# Editing a nanobody against a Mesorhizobium RNA-binding protein

The starting design was a 118-residue nanobody (VHH), set against a mostly helical surface of an RNA-binding protein from Mesorhizobium. Nothing was assayed: the structures and every effect on binding were predicted by a model.

Target sequence: MSLSRCRGVYWPADLNMLQRVFERLCTERRLAKKDRDQRDRLAMEVFQVFDDGTKDEAELLRAISKRRQA

Starting nanobody: EVQLVESGGGLVQPGGSLTLSCAASGFTFSPARLAWYRQAPGKKRELVAGILISGGTNYMDSVKGRFTISRDNAKNSVYLQMNSLRAEDTAVYYCAAVSLPLGGRPYWGQGTLVTVSS

A model of the two together, with the target as the first chain:
């Protein structure tokens, strides 16, 4: 896919997907905005798993849910 | 309130060096992706360099080998080391941040002017 639309921070389509993954995991783990430390750690983990090469939304959800269970 | 404040811009001769700094406040810095953009008069704002949480960096082709982006989470700061500056590097340089807890939308600073001239 063309990179010509990426004017903000990297890969707008990837950011939309990563935001969905983050929000879904927050909902599943019942993390409200007041749970700042837990939300920050989750956000960092979402970016880290993506940066390590997991680019698919379903795979991201599985990978991060699995780490929680461990 | 979210704030990004750039500093370190100025007038420099071709071949010179500058270090730009961006101080962040109003959000948790460590889970954020950071980037530097620039905009020359009459031109579109363009990505110069970005840095991922993993530490991975990306640069536009014309600055590779000359510019280095880095971050210091303890100081809530991101930096751009600019070496071997050229006249075409003249622009207003902007810091940008993306954080998932803030909704994944970019936040921008007000910019710092870099002028490369003899």
């Amino acid at each position: 896919m063309s990179l010509s639309r990426c004017r903000g921070v990297y890969w707008p389509a990837d950011l939309n997907m990563l935001q969905r993954v983050f929000e879904r995991l927050c909902t599943e783990r019942r993390l409200a905005k007041k749970d700042r430390d837990q939300r920050d750690r989750l956000a960092m983990e979402v970016f880290q798993v993506f940066d390590d090469g997991t680019k698919d939304e379903a795979e991201l959800l599985r990978a991060i849910s699995k780490r929680r269970q461990a | 309130e979210v704030q990004l404040v750039e500093s370190g811009g100025g007038l420099v001769q071709p071949g010179g060096s500058l270090t730009l700094s961006c101080a962040a406040s109003g959000f948790t810095f460590s889970p954020a992706r950071l980037a530097w953009y620039r905009q020359a008069p009459g031109k579109k704002r363009e990505l110069v360099a970005g840095i991922l949480i993993s530490g991975g960096t990306n640069y536009m082709d014309s600055v590779k080998g000359r510019f280095t982006i880095s971050r210091d989470n303890a100081k809530n700061s991101v930096y751009l080391q600019m070496n071997s500056l050229r006249a075409e590097d003249t622009a207003v340089y902007y810091c940008a941040a993306v954080s998932l807890p803030l909704g994944g939308r970019p936040y921008w600073g007000q910019g710092t002017l870099v002028t490369v001239s003899s």

Numbering runs sequentially along each chain and follows no antibody scheme. The nanobody's CDR3 placed Leu100 in a largely hydrophobic pocket lined by target Leu18, Gln19, Phe22, Ala43, Val46 and Phe47. In the same loop, Pro101 lay against target Phe22 and Ala43, Val98 met target Leu15, and both Leu100 and Gly104 made backbone hydrogen bonds to target Gln19.

In CDR1, Thr28 hydrogen-bonded to target Arg36 and Asp40, Pro31 rested on target Asp40 and Met44, and Arg33 lay against target Phe47 while forming a salt bridge with target Asp51. Ile53 of CDR2 covered target Met44 and Phe47, and framework Leu47 reached Tyr10 in a loop near the target's N-terminus. This was the first working design.

1. With G103Y, the predicted interface was far worse than that of the working design. Binder Gly103 had only grazed target Gln19, yet the tyrosine variant could not be placed on the target reliably. So slight a contact does not explain the loss. CDR3 may need glycine's backbone freedom here, or may lack room for a ring.

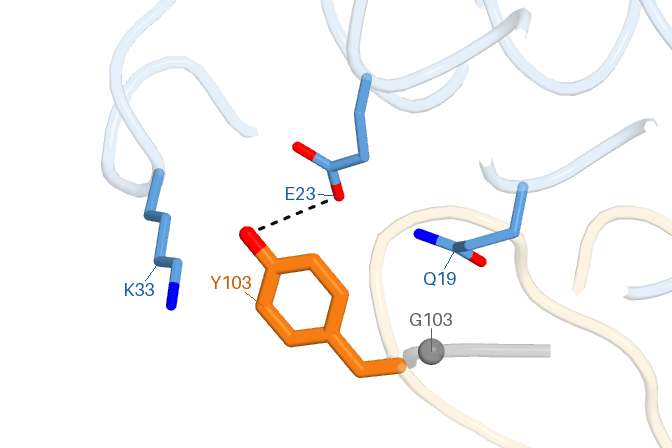
G103Y is shown with target Gln19, Glu23 and Lys33, with the old residue in gray, the new side chain in orange and target residues in blue. Dashes in these pictures mark polar contacts in a single prediction; the text goes by what most predictions agree on, which may be fewer bonds.

2. The call for P31W+L100S was that predicted binding fell sharply. Binder Leu100 had filled the hydrophobic pocket and binder Pro31 had sat against target Asp40 and Met44, but no convincing complex emerged after the edits. A small polar serine would leave the pocket underfilled, and tryptophan might crowd the target helix, though the two effects were not separated.

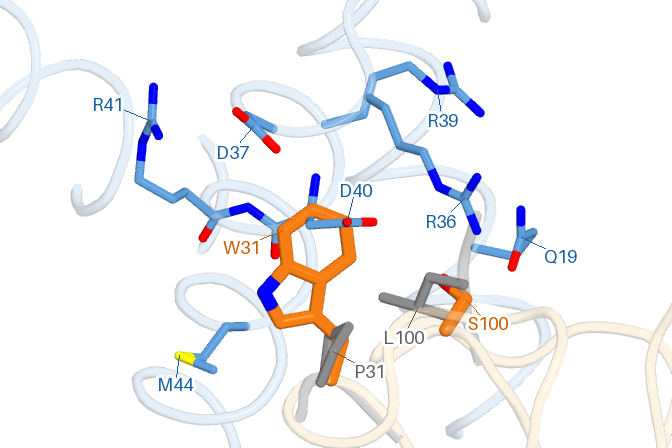
L100S and P31W are laid onto the earlier design's pose, near target Gln19, Arg39, Asp40 and Met44.

3. With P31A+N58D, the target was expected to be held more tightly, and both edits entered the working design. Binder Ala31 kept the proline's contact with target Met44 and gave up the one with Asp40. In CDR2, Asn58 had only brushed target Tyr10, whereas Asp58 lay against target Cys6. The nanobody also settled differently on the target. Removing the proline's constraint may have allowed that, but neither edit can be credited alone.

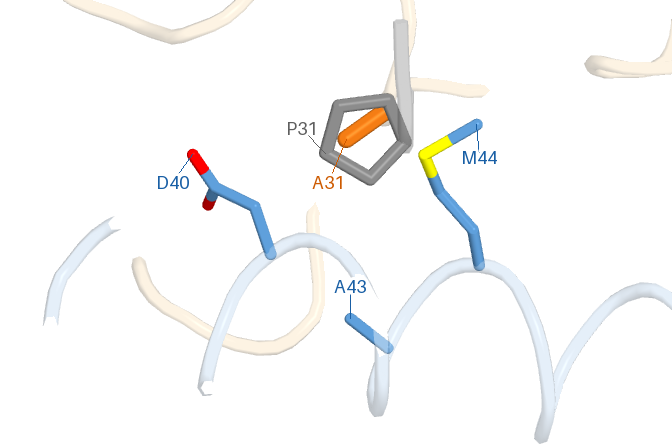
P31A is shown beside target Asp40, Ala43 and Met44.

4. The T28H+R33T+P101R variant was predicted to bind much more weakly than the working design. Binder Thr28 had hydrogen-bonded to target Asp40, and binder Pro101 had covered target Phe22 and Ala43. Binder Arg33 by now touched target Val9, Tyr10 and Phe47 as well as pairing with Asp51. With all three replaced, the binding mode became uncertain, perhaps because several separate footholds were disturbed at once.

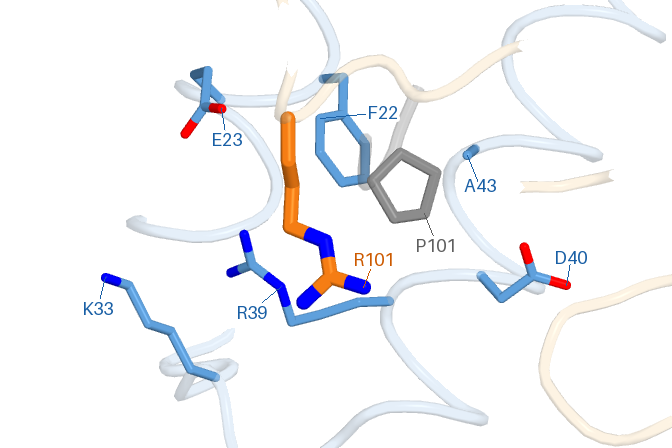
P101R is shown among target Phe22, Glu23, Arg39, Asp40 and Ala43.

5. The R33F+L52K+I53V variant bound better in the model and became the working design. Binder Phe33 kept the arginine's contacts with target Val9 and Tyr10 but lost those with Phe47 and Asp51. The salt bridge passed to CDR2: where Leu52 had simply leaned on target Val9 and Asp51, Lys52 kept both contacts, paired with the carboxylate and reached target Tyr10. Binder Val53 covered target Met44 and Phe47 as isoleucine had, and the nanobody moved again. Plausibly the work was better divided, with a ring on the hydrophobic loop residues and a positive charge beside the acid.

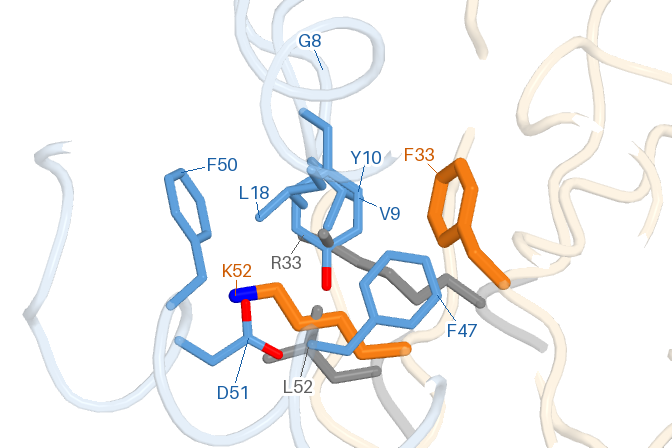
R33F and L52K are shown with target Val9, Tyr10, Phe47 and Asp51.

6. The S30A variant showed essentially unchanged computed binding and was not kept. Serine and alanine at this CDR1 position both just skimmed target Met44, so the hydroxyl appeared to contribute little.

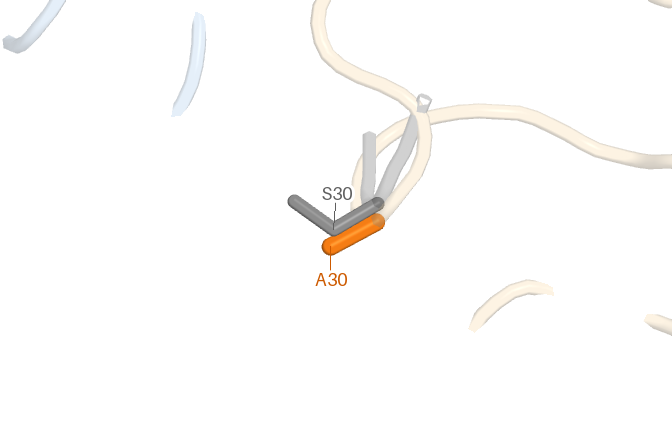
S30A is shown with no target residue close enough to be drawn.

7. For G103H+G104F, the modelled interface was far poorer than the working design's. Binder Gly103 had lain at the edge of target Gln19, to which binder Gly104 made a backbone hydrogen bond. The variant had no dependable placement. As with G103Y, bulky side chains may have distorted the loop that presents binder Leu100.

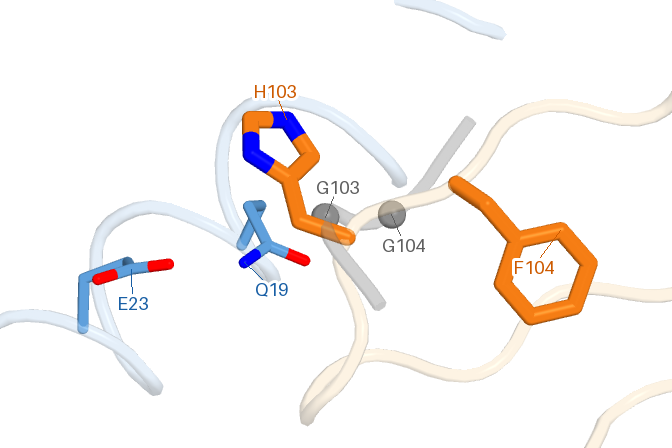
G104F and G103H are laid onto the earlier design's pose beside target Gln19 and Glu23.

8. For L100H+G103P+G104L, predicted binding was down by a wide margin. The edits replaced the binder's pocket-filling leucine and both glycines near target Gln19, and no trustworthy bound structure resulted. Histidine is more polar than leucine and differently shaped, while proline restricts a backbone that glycine leaves free. Any of the three edits could have contributed.

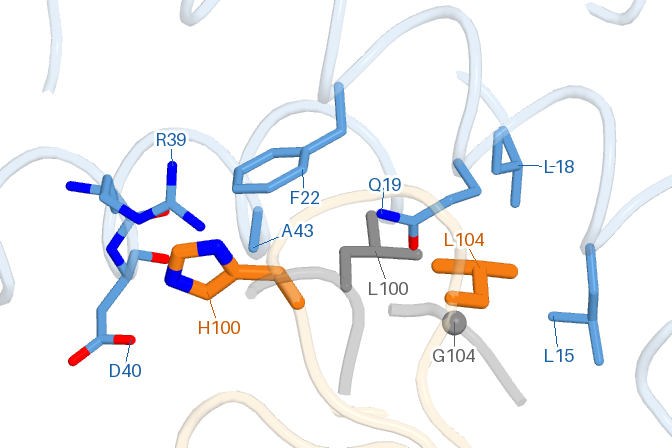
L100H and G104L are laid onto the earlier design's pose with target Leu15, Leu18, Gln19, Phe22 and Ala43.

9. With R105G, the model had the target held more tightly, and the edit was carried forward. Neither arginine nor glycine at this CDR3 position made a consistent contact with the target. Elsewhere, binder Phe33 gained target Phe47, binder Asp58 gained target Gly8, and binder Gly104 lost its backbone hydrogen bond to target Gln19. The benefit was presumably indirect, perhaps through a more pliable CDR3, but the contacts do not establish the cause.

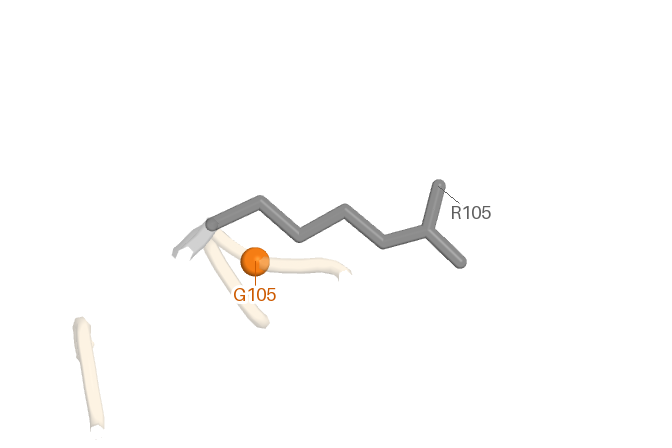
R105G is shown with no target residue near enough to be drawn.

10. The K52N variant was expected to bind more weakly than the working design. Binder Lys52 had lain along target Val9 and Tyr10 and formed a salt bridge with Asp51. Asn52 instead touched target Gly8 and offered Asp51 a hydrogen bond. Binder Leu47 picked up target Val9, while binder Asp58 lost target Gly8. This single edit suggests that a short neutral amide could not replace lysine's charge and reach.

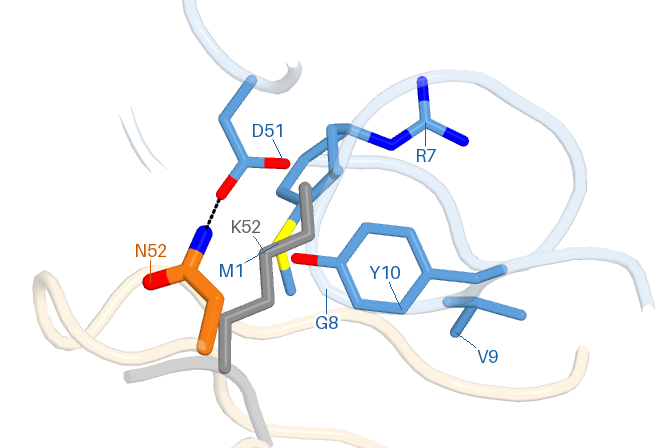
K52N is shown with target Gly8, Val9, Tyr10 and Asp51.

11. The F33L+D58S+S99K variant bound far worse in the prediction. Binder Phe33 had spanned target Val9, Tyr10 and Phe47, binder Asp58 had met target Gly8, and binder Ser99 had lightly touched target Gln19. The new complex was too uncertain for its contacts to be read. Losing the ring and putting a long charged side chain next to binder Leu100 are both plausible causes.

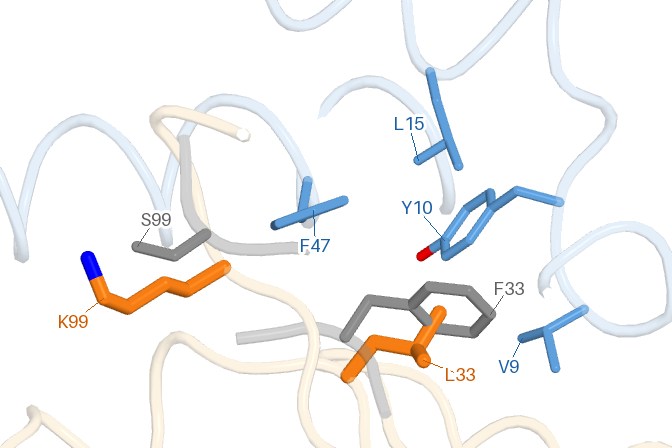
F33L and S99K are shown with target Val9, Tyr10, Leu15 and Phe47.

12. The L100D variant showed far poorer predicted binding. Binder Leu100 had been surrounded by target Leu18, Gln19, Phe22, Ala43, Val46 and Phe47, and with aspartate the nanobody found no reliable seat. Here the position was changed alone. Burying a carboxylate among hydrocarbon side chains strips away its water with little in return, which would explain the loss and marks the leucine as a likely anchor.

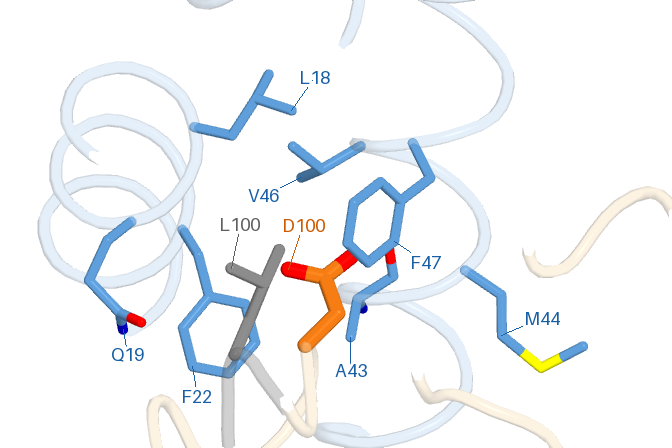
L100D is laid onto the earlier design's pose among target Leu18, Gln19, Phe22, Ala43, Val46 and Phe47.

13. With P101E, the computed interface was worse than that of the working design. Binder Pro101 had rested on target Phe22 and Ala43 and by now made a backbone hydrogen bond to target Arg39. Glu101 exchanged all of this for a salt bridge with that arginine. The ion pair apparently did not repay the lost nonpolar contact, and proline's stiffening of the loop may also have been missed.

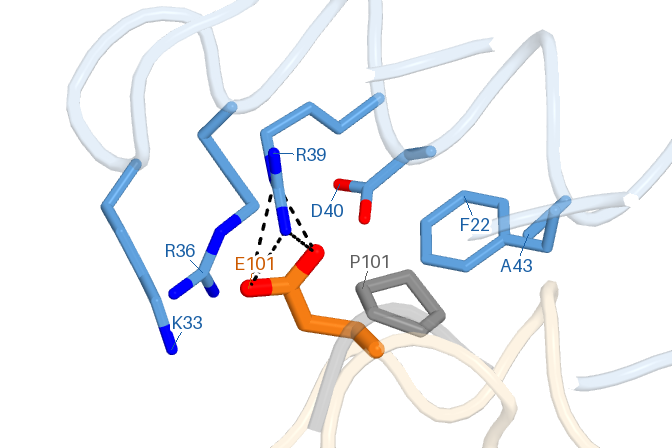
P101E is shown with target Phe22, Arg39, Asp40 and Ala43.

14. The call for S30L+G50M+K52A was a fall in predicted binding. Binder Ala52 retained target Tyr10 but lost Val9 and the Asp51 salt bridge. Binder Met50 reached target Tyr10 where glycine had scarcely met target Val9, and binder Leu30 stayed as marginal to target Met44 as serine had been. As the nanobody repositioned, its Ser54 hydrogen-bonded to target Asp51, while its Phe33 and Asp58 lost target Val9 and Gly8, respectively. The result agreed with K52N in pointing to the lysine, although the other edits may have played a part.

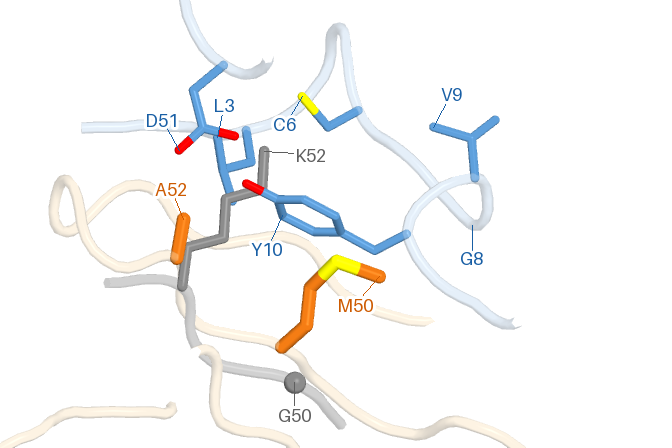
K52A and G50M are shown with target Cys6, Gly8, Val9, Tyr10 and Asp51.

15. With T28Y+S99P+G103N, the target was expected to be held much more weakly. Binder Thr28 had hydrogen-bonded to target Asp40, and binder Ser99 and Gly103 had made glancing contact with target Gln19. No well-defined complex was obtained. Tyrosine may have been too long to replace the threonine, and the other two edits may have reshaped CDR3 on either side of its anchor.

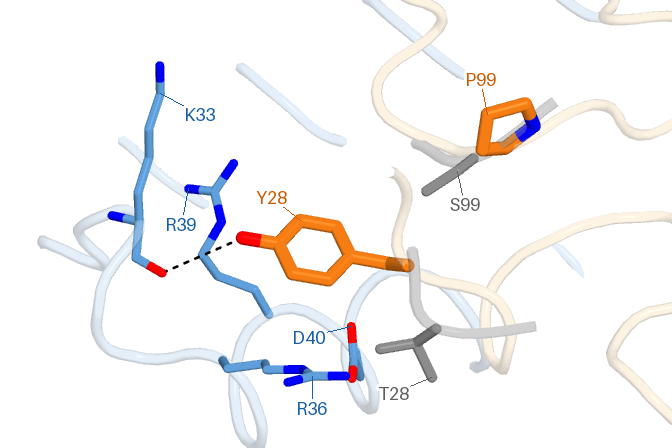
T28Y and S99P are shown with target Lys33, Arg36, Arg39 and Asp40.

16. The F33W+S54N+P101L variant bound far worse in the model. Binder Trp33 kept target Val9 and Tyr10 and hydrogen-bonded to the backbone of target Gly8, but lost Phe47. Binder Leu101 touched target Phe22, Arg39 and Asp40, without the proline's Ala43 contact or backbone hydrogen bond. Binder Asn54 grazed target Asp51, where serine had also grazed target Gln48. In the altered orientation, binder Lys52 traded target Val9 for Gly8 and a hydrogen bond to the Arg7 backbone, binder Leu47 gained target Val9, and binder Val53 lost target Met44. The larger side chains may have displaced the nanobody from the hydrophobic helix face, a cost the new loop contacts did not appear to cover.

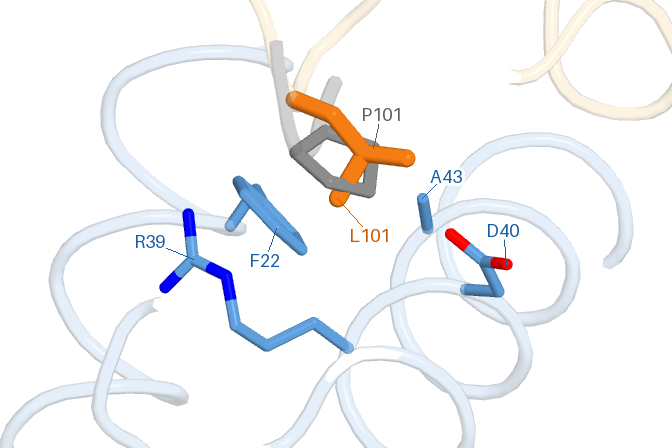
P101L is shown with target Phe22, Arg39, Asp40 and Ala43.

17. The S30A+D58N variant was predicted to bind on par with the working design, which stayed as it was. Binder position 30 again only skimmed target Met44. Binder Asn58 kept the aspartate's contact with target Gly8 and added Val9, a residue that binder Leu47 also gained and binder Phe33 and Lys52 lost. Since S30A alone had been neutral, the negative charge at binder position 58 seemed dispensable in this background.

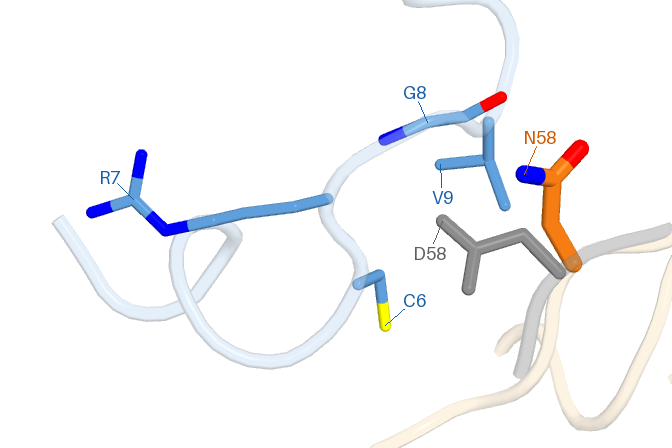
D58N is shown beside target Cys6, Arg7, Gly8 and Val9.

18. The V53L variant showed about the same computed binding and was not adopted. Binder Leu53 covered target Met44 and Phe47 as valine had, although the nanobody moved and its Phe33 lost target Phe47. This patch seemed to accept aliphatic side chains of somewhat different sizes.

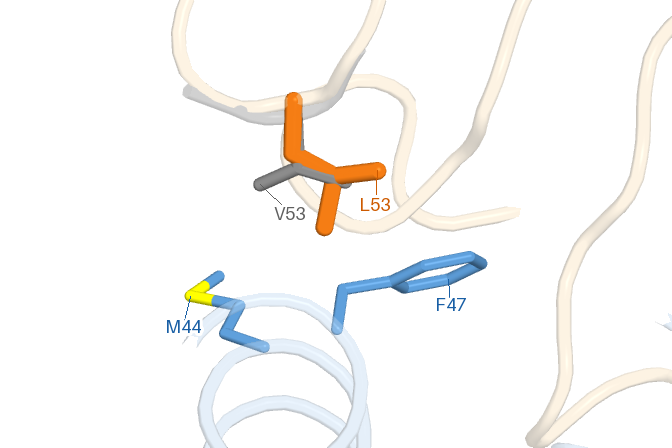
V53L is shown against target Met44 and Phe47.

The best design overall was the one from trial 9, carrying P31A+R33F+L52K+I53V+N58D+R105G. It was predicted to bind far better than the starting nanobody, and its interface was modelled with confidence.

Final nanobody: EVQLVESGGGLVQPGGSLTLSCAASGFTFSAAFLAWYRQAPGKKRELVAGIKVSGGTDYMDSVKGRFTISRDNAKNSVYLQMNSLRAEDTAVYYCAAVSLPLGGGPYWGQGTLVTVSS

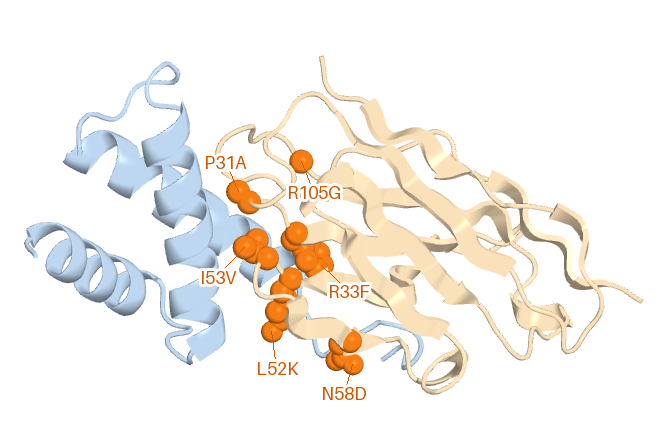
The whole final complex is shown with the target in pale blue, the nanobody in pale orange and the side chains that differ from the start as orange spheres.

Against this target, the predictions favor a leucine at binder position 100, seated among target Leu18, Phe22, Ala43, Val46 and Phe47, followed by a proline that covers target Phe22 and Ala43. They also favor a long, positively charged side chain beside target Asp51, supplied here by binder Lys52. Single edits supported each of these three choices.

Around that core, the favored design had Phe33 bridging target Val9, Tyr10 and Phe47, a small Ala31 on target Met44, and Thr28 hydrogen-bonded to target Asp40, though those positions were changed only in combination. Binder Val98 on target Leu15 was never varied. Valine or leucine served at binder position 53, serine or alanine at 30, and aspartate or asparagine at 58. Glycine was preferred to arginine at binder position 105 despite making no lasting contact.

The predictions argue against polar or charged residues in the leucine pocket, and against trading the proline's nonpolar contact for a salt bridge or the lysine for a short neutral residue. They also favor leaving binder Gly103 and Gly104 alone, although the latter was never edited by itself. New contacts at the rim did not appear to make up for disturbing the hydrophobic center.